# Editing an antibody Fv against a Streptomyces DUF7848 protein

Target, a DUF7848 domain-containing protein from Streptomyces: MRALLRHVVWRLGLASPVADLYAECVVCGERSPVVHDRDVEDGPEDWCIAHSGGHPSHRAFRAFVVSAWRTEPDDTVGDPSATG

Starting Fv, with VH and VL each numbered sequentially: VH: QVQLQQSGTELMRPGASVKISCKAFGYTFTKRRMNWMKQRPGQGLDWIGYIKPKKGDTTNNRKFKGKATLTVDRSSSTAYMELSSLTSEDSAVYYCARDAPTGRAGDYWGQGTLVTVSA VL: DIVLTQSPTYLAVSLGQRATISCRASESLYRTGNNDLHWYQQKPGQPPKLLIYRASNLASGIPARFSGSGSRTDFTLTINPVETDDVATYYCQQSWSEPITFGSGTKLEIK

In silico complex, binder last:
Amino acid sequence: MRALLRHVVWRLGLASPVADLYAECVVCGERSPVVHDRDVEDGPEDWCIAHSGGHPSHRAFRAFVVSAWRTEPDDTVGDPSATG
Amino acid sequence: QVQLQQSGTELMRPGASVKISCKAFGYTFTKRRMNWMKQRPGQGLDWIGYIKPKKGDTTNNRKFKGKATLTVDRSSSTAYMELSSLTSEDSAVYYCARDAPTGRAGDYWGQGTLVTVSA
Amino acid sequence: DIVLTQSPTYLAVSLGQRATISCRASESLYRTGNNDLHWYQQKPGQPPKLLIYRASNLASGIPARFSGSGSRTDFTLTINPVETDDVATYYCQQSWSEPITFGSGTKLEIK
Repeated sequence: MRALLRHVVWRLGLASPVADLYAECVVCGERSPVVHDRDVEDGPEDWCIAHSGGHPSHRAFRAFVVSAWRTEPDDTVGDPSATG
Repeated sequence: QVQLQQSGTELMRPGASVKISCKAFGYTFTKRRMNWMKQRPGQGLDWIGYIKPKKGDTTNNRKFKGKATLTVDRSSSTAYMELSSLTSEDSAVYYCARDAPTGRAGDYWGQGTLVTVSA
Repeated sequence: DIVLTQSPTYLAVSLGQRATISCRASESLYRTGNNDLHWYQQKPGQPPKLLIYRASNLASGIPARFSGSGSRTDFTLTINPVETDDVATYYCQQSWSEPITFGSGTKLEIK
């Protein structure tokens, strides 16, 4: 009889609890600074407003939230004797 | 003109609690995270955690879970850190530092608060 | 936790020469076109002072003889030329993940 009771099962989780936040002008492709909180001074929202102030025809933006993910092996879930 | 002004030196006995203040000047207090760091004499820096002043959300290094409690008073633009159940291992200089908007560096630091715990 | 290993621990450099300090991260610090690695100077009795943010950007008010380079796991702080005012301890710090961690420091002295 073979011991086929162990194999790797993978979980997906956050590699960092911190996300990257930035904006991009759809018209010219310029980007705001990257920040890690929406409510920071001189963040992407403030940047968009200032950008339109200097370029009145530039009124459309994309907003980005970028998360870092990592997979981890989950030996507890992958052990049939542990899960029953 | 950004400045962080910390409260003064604390001489404490084991088992007591101490609350350190960090008053912010020259920027919108609610728009930046406030970090706290510990530095024992002749040693490097340990990150204790941060608080987001707008809503009071905190994240603590697990190393300081149950030791440090972070709060703010928005009306006075002041961040606080309370250290509980003091031991000699808590003797250190403690710093507050504001997050930069990009990269999360500490762009402005308080002058430091020395806490000495002696038997 | 991300470990930052600085080398050397102690560095003695002649005035006017180049000082080079290394910081190695246990994981890549790269995200969204930047590296979340920062450098600080600390003199006795003072708080750390930010020198370089995101690996290579000079902080406001810092002289151009300070520079940072590197990417992902390998980073370098360069001071060229070294002046007497540069006698201090230097730390790297990562903000890629939590907990935020610091290197153990490099003491710079003048020969």

The structures and binding outcomes described here were all computed, not measured.

## CDR-L1 and the target's D20

The first candidate carried VL R31L. In the starting design, the initial baseline, this arginine formed a salt bridge with target D20 and hydrogen bonds to S16 and the V18 backbone. Predicted binding was weaker, and the complex could not be modelled reliably. Leucine offers neither charge nor side-chain hydrogen bonds, which probably explains the loss.

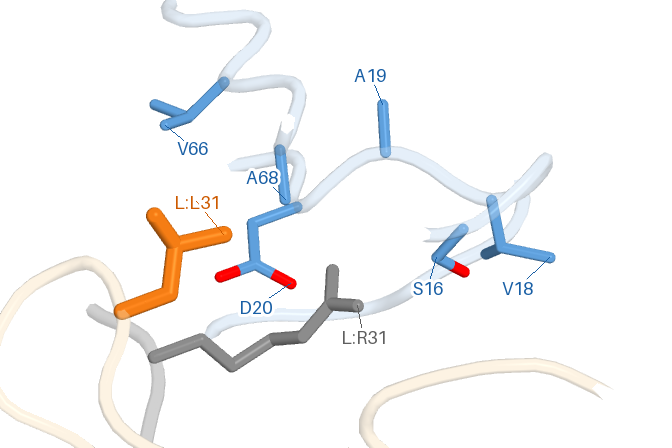
VL R31L, with the old side chain in gray, the new one in orange, and target residues including S16, V18 and D20 in blue. Only one of the repeated predictions is pictured each time, with dashes for its possible hydrogen bonds; the description keeps to bonds found in a majority of the models.

VL R31G removed the same side chain altogether. It too ranked lower, with no dependable pose. That neither a hydrophobic residue nor an empty space substituted suggested that arginine's polar contacts mattered.

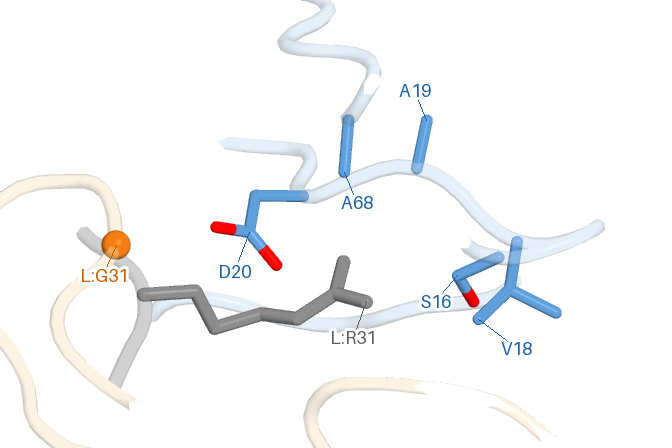
VL R31G beside target S16, V18 and D20.

VH K31R + VH R104K + VL R31I combined two charge-preserving swaps with another replacement of that arginine. VH K31 had lain against target V40 and E41, and VH R104 against V18 and H36. Predicted affinity was lower and the binding mode uncertain. Losing VL R31 could have been enough, so the VH edits could not be judged.

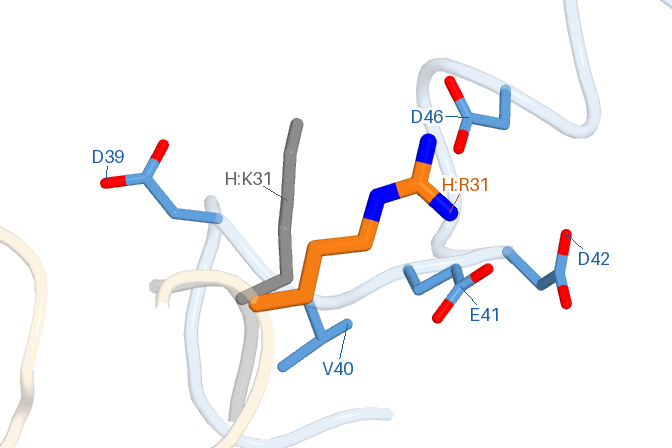
VH K31R near target V40 and E41, with the candidate overlaid on the baseline pose.

## The light-chain loops and nearby VH positions

VH Y27Q + VL S97L changed a CDR-H1 tyrosine with no consistent target contact and a CDR-L3 serine that grazed target A15 and S16. The candidate ranked lower and had no trustworthy pose. The sparse original contacts did not explain why.

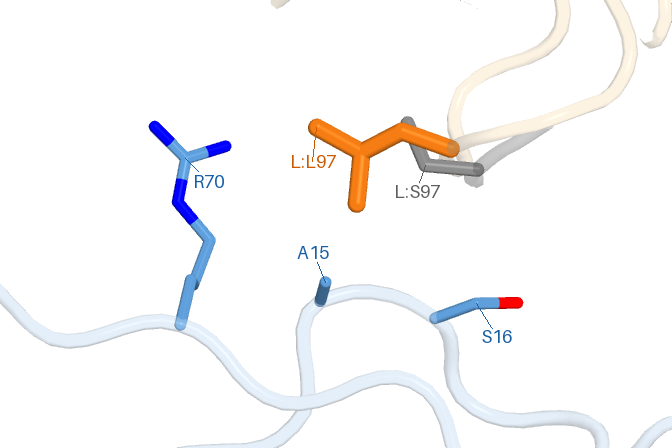
VL S97L near target A15 and S16.

In VH P101N + VL R31I, the CDR-H3 proline had only brushed target V34 to H36, V40 and E41, while the arginine had bridged to D20. Predicted binding weakened, and the Fv could not be placed with confidence. The missing arginine was again a plausible cause, leaving the asparagine's effect unknown.

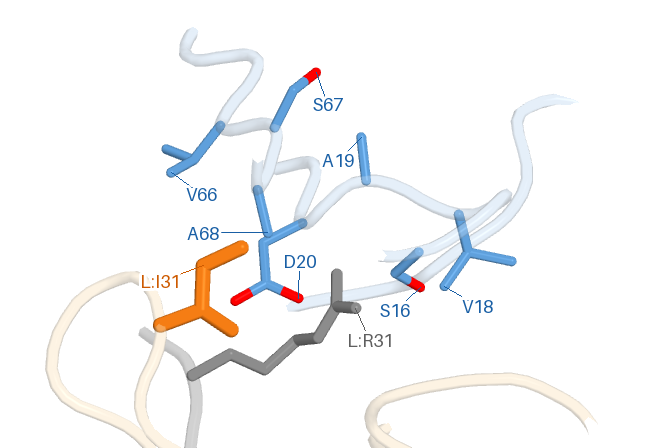
VL R31I near target S16, V18 and D20.

VL E27K + VL S97H reversed the charge of a CDR-L1 glutamate paired with target R70 and enlarged the serine beside A15 and S16. This ranked below the baseline, without a reliable structure. Lysine might have repelled R70, or histidine might have fitted poorly.

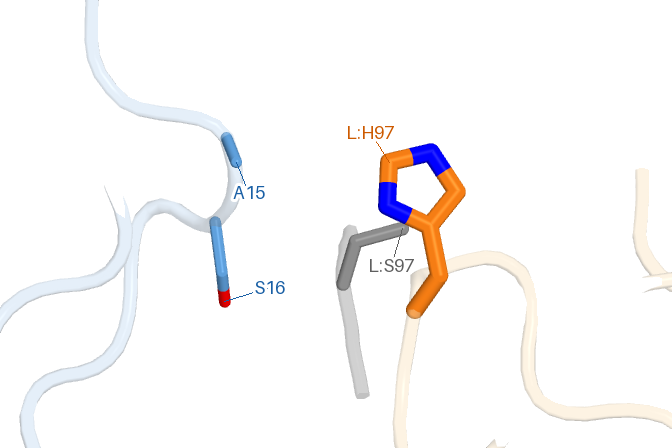
VL S97H beside target A15 and S16.

The next candidate was VH Y27R + VL E27L + VL T32V. The tyrosine had no stable contact, and the glutamate paired with target R70. The CDR-L1 threonine hydrogen-bonded to target D20 and rested against Y22. Predicted affinity fell, and the pose was unresolved. Valine resembles threonine but lacks its hydroxyl, one possible cost among three edits.

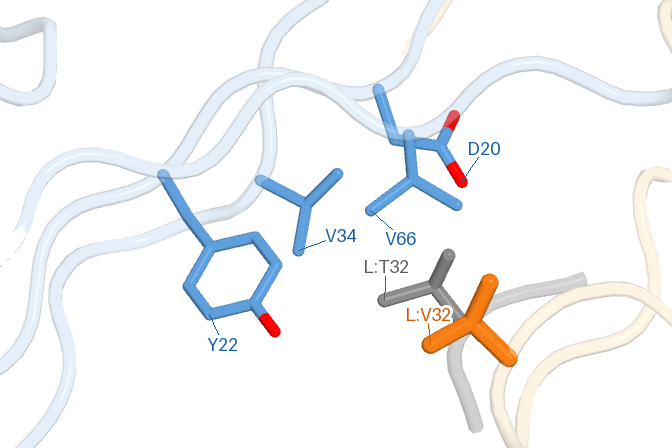
VL T32V near target D20 and Y22, with the candidate overlaid on the baseline pose.

VL T32D altered that threonine alone. It ranked lower, again without a dependable pose. Aspartate would put a negative charge where a hydroxyl had bonded to target D20, so repulsion was likely. Like valine, it also could not normally donate that hydrogen bond.

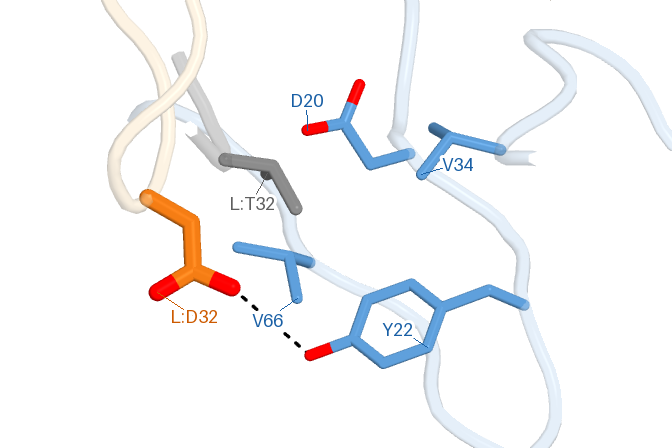
VL T32D beside target D20 and Y22.

## The heavy-chain loops and target residues 33 to 41

VH P101K replaced the proline that lightly touched target V34 to H36, V40 and E41. Predicted binding was stronger, and this became the baseline. The lysine lay against target V35 and V40 and hydrogen-bonded to the E41 backbone, its long hydrocarbon stem and charged tip apparently suiting both kinds of partner. VH T102 and G103 also gained hydrogen bonds to the target backbone, perhaps because the loop was freed from proline's constraint. VL R31 and W96 each lost a hydrogen bond.

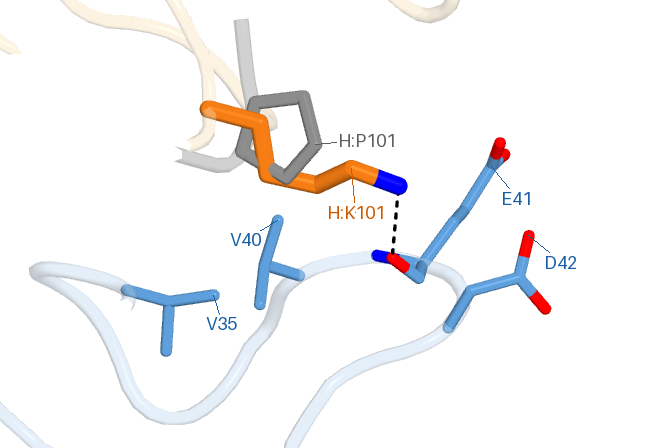
VH P101K among target V35, V40 and E41.

VH R33Y + VL R54I removed two arginines. The first, in CDR-H1, had formed a salt bridge with target D37, bonded to the H36 backbone and touched V18. The second, in CDR-L2, had rested on target V34. The pair ranked lower. Tyrosine still packed against V18, H36 and D37 but made neither polar interaction, while isoleucine held no steady contact. VH K52 also lost its salt bridge to D37, leaving that carboxylate without either partner, a plausible cost.

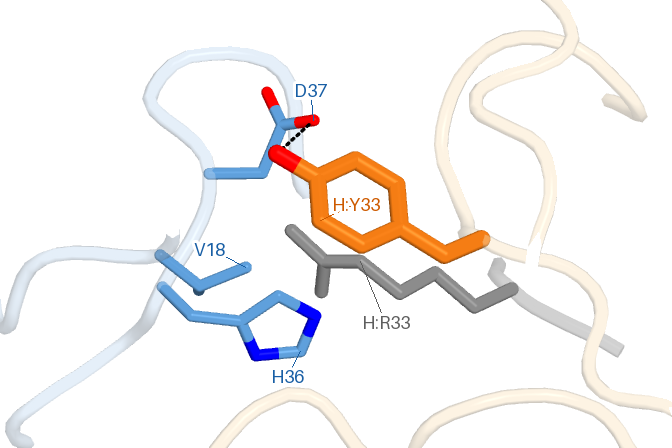
VH R33Y beside target V18, H36 and D37.

VH K52S + VH T102Y exchanged the CDR-H2 lysine paired with target D37 and the CDR-H3 threonine bonded to the V34 backbone. Predicted affinity rose, and both edits were carried forward. Serine made no consistent contact, but tyrosine packed against target P33 and V35, and VL R54 gained a bond to the V34 backbone. An aromatic ring on this nonpolar patch was the likelier benefit. With VH R33 present, D37's second salt bridge appeared dispensable.

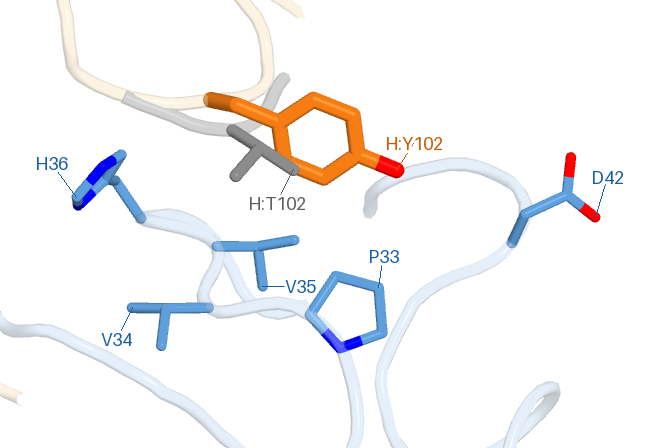
VH T102Y against target P33 and V35.

## The loops around target residues 15 to 20

VL R31L + VL S97N + VL E98S altered CDR-L1 and CDR-L3 together. The arginine had engaged target D20, V18 and A68. The serine had bonded to the A15 backbone, and the glutamate had contacted A15, S16 and P17. Predicted binding was much weaker, with no credible pose. VL R31L had already been unfavorable alone, and the other edits may have further loosened the hold on this target loop.

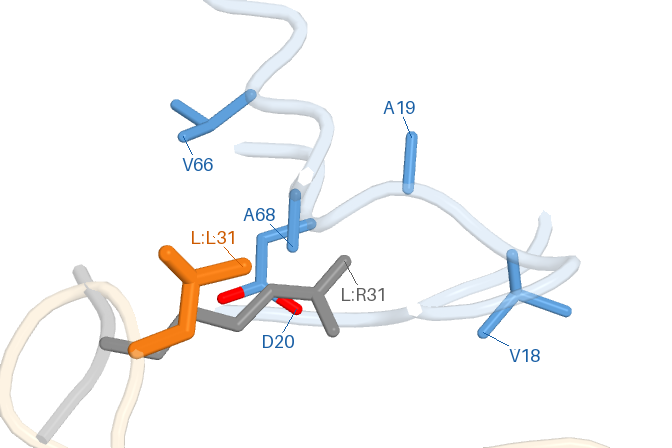
VL R31L near target V18, D20 and A68.

VH R33K + VH K101N + VL R31F changed the residues that engaged target D37, the V35/V40/E41 patch and D20, respectively. The candidate ranked far lower and could not be reliably positioned. Asparagine lacks lysine's reach and phenylalanine cannot form a salt bridge, so several attachments probably suffered at once.

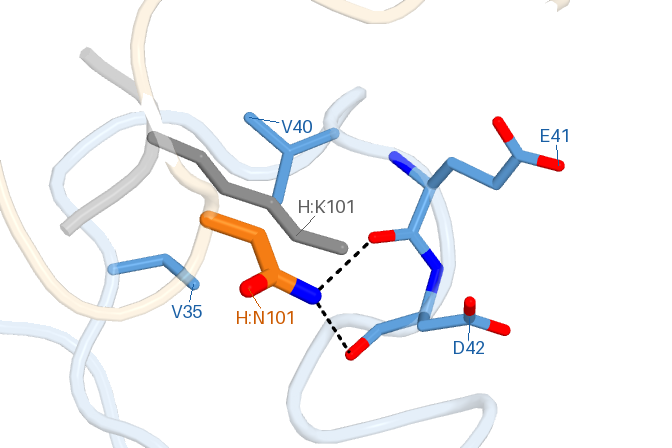
VH K101N near target V35, V40 and E41.

VL E27W + VL S97T replaced the glutamate paired with target R70 and the serine bonded to the A15 backbone. It ranked higher and became the baseline. Tryptophan packed against R70, while threonine touched and hydrogen-bonded to S16, although VH R33 lost its bond to the H36 backbone. A broad ring can lie favorably against arginine, an option the earlier lysine and leucine lacked, and threonine kept a compact hydroxyl side chain. Either edit could have supplied the gain.

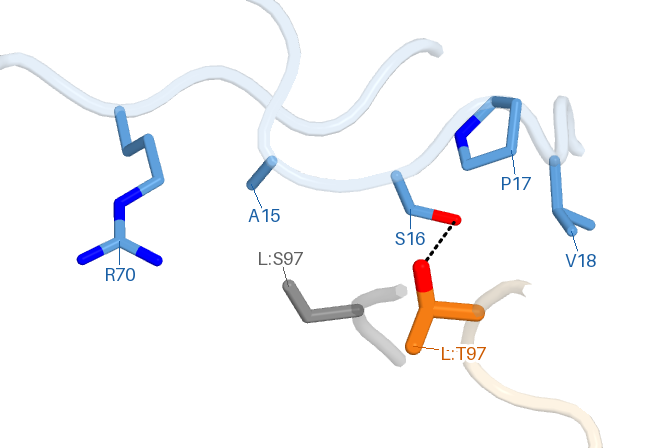
VL S97T beside target A15, S16 and P17.

VL S95W + VL T97W put large rings into CDR-L3, where the serine had skimmed target V18 and the threonine had bonded to S16. Predicted affinity was lower. VL W95 found no steady contact. VL W97 packed on target A15 and R70 without the S16 bond, and VL W27 lost its contact with R70. The added bulk seemed to displace useful contacts.

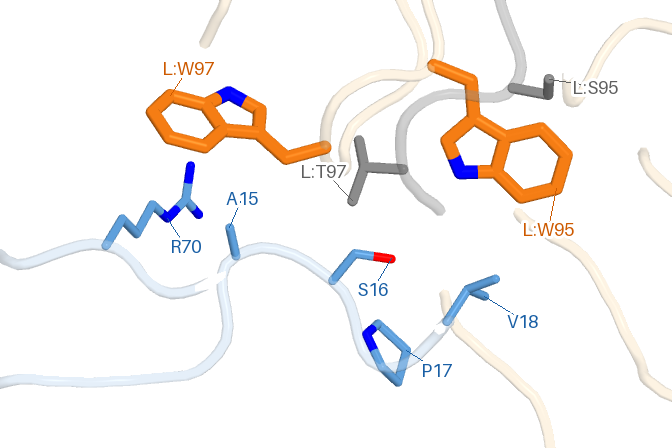
VL S95W + VL T97W near target A15, S16, V18 and R70.

## CDR-H3, CDR-H1 and the light-chain loops

VH Y102T + VL T97G reverted the tyrosine on target P33 and V35 and removed the side chain bonded to S16. Predicted binding was far weaker. The threonine only grazed target V34 and H36, the glycine scarcely reached S16, and VL R54 lost its hydrogen bonds to V34 and H36. This supported the value of the two replaced residues without separating their contributions.

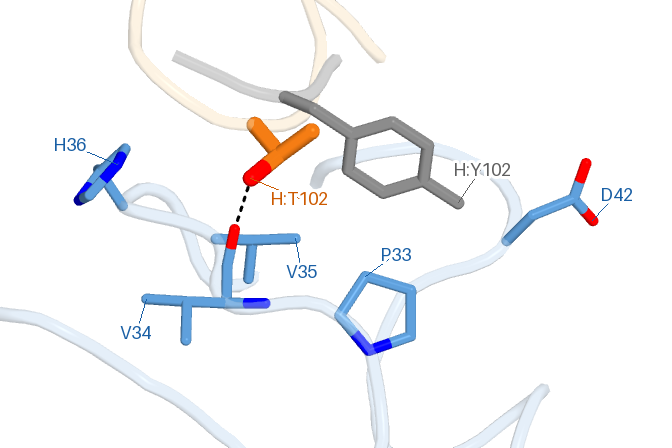
VH Y102T near target P33, V34, V35 and H36.

VH K31F + VL A59Q + VL S95G changed a lysine resting on target E41, a CDR-L2 alanine with no stable contact and the serine skimming V18. The candidate ranked higher, and all three edits were kept. Phenylalanine still packed on E41, glutamine made no steady contact, and glycine remained marginal at V18. VH K101 gained packing on target V35, and VH G103 a backbone hydrogen bond to H36. The gain may have been indirect, as the edited residues' contacts did not explain it.

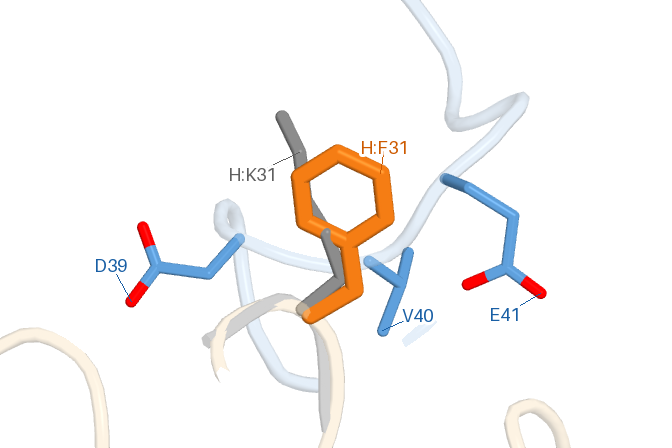
VH K31F beside target V40 and E41.

## What the target wants from a binder

That candidate was the best overall, ranking far above the start with a confidently predicted interface. It carried VH K31F + K52S + P101K + T102Y and VL E27W + A59Q + S95G + S97T.

Final sequence: VH: QVQLQQSGTELMRPGASVKISCKAFGYTFTFRRMNWMKQRPGQGLDWIGYISPKKGDTTNNRKFKGKATLTVDRSSSTAYMELSSLTSEDSAVYYCARDAKYGRAGDYWGQGTLVTVSA VL: DIVLTQSPTYLAVSLGQRATISCRASWSLYRTGNNDLHWYQQKPGQPPKLLIYRASNLQSGIPARFSGSGSRTDFTLTINPVETDDVATYYCQQGWTEPITFGSGTKLEIK

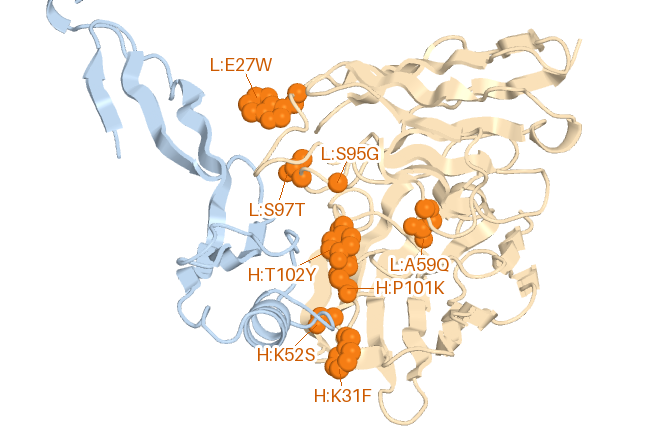
The whole final complex, with the target in pale blue, the binder in pale orange and side chains that differ from the start as orange spheres.

The predictions favor arginine at VL 31 and a hydroxyl at VL 32 to meet target D20, and a long, positively charged side chain at VH 101 across V35, V40 and E41. Single edits supported these choices. Evidence from combined edits favors arginine at VH 33 for target D37 and at VL 54 for V34 and H36, aromatic rings at VH 102 for P33 and V35 and at VL 27 for R70, and a small hydroxyl-bearing residue at VL 97 for S16. VL W96 also covered target A15, S16 and A68, but was never varied.

The predictions disfavor replacing D20's polar partners with nonpolar residues, placing an acid beside it, leaving D37 unpaired, and crowding VL 95 and 97 with bulky side chains.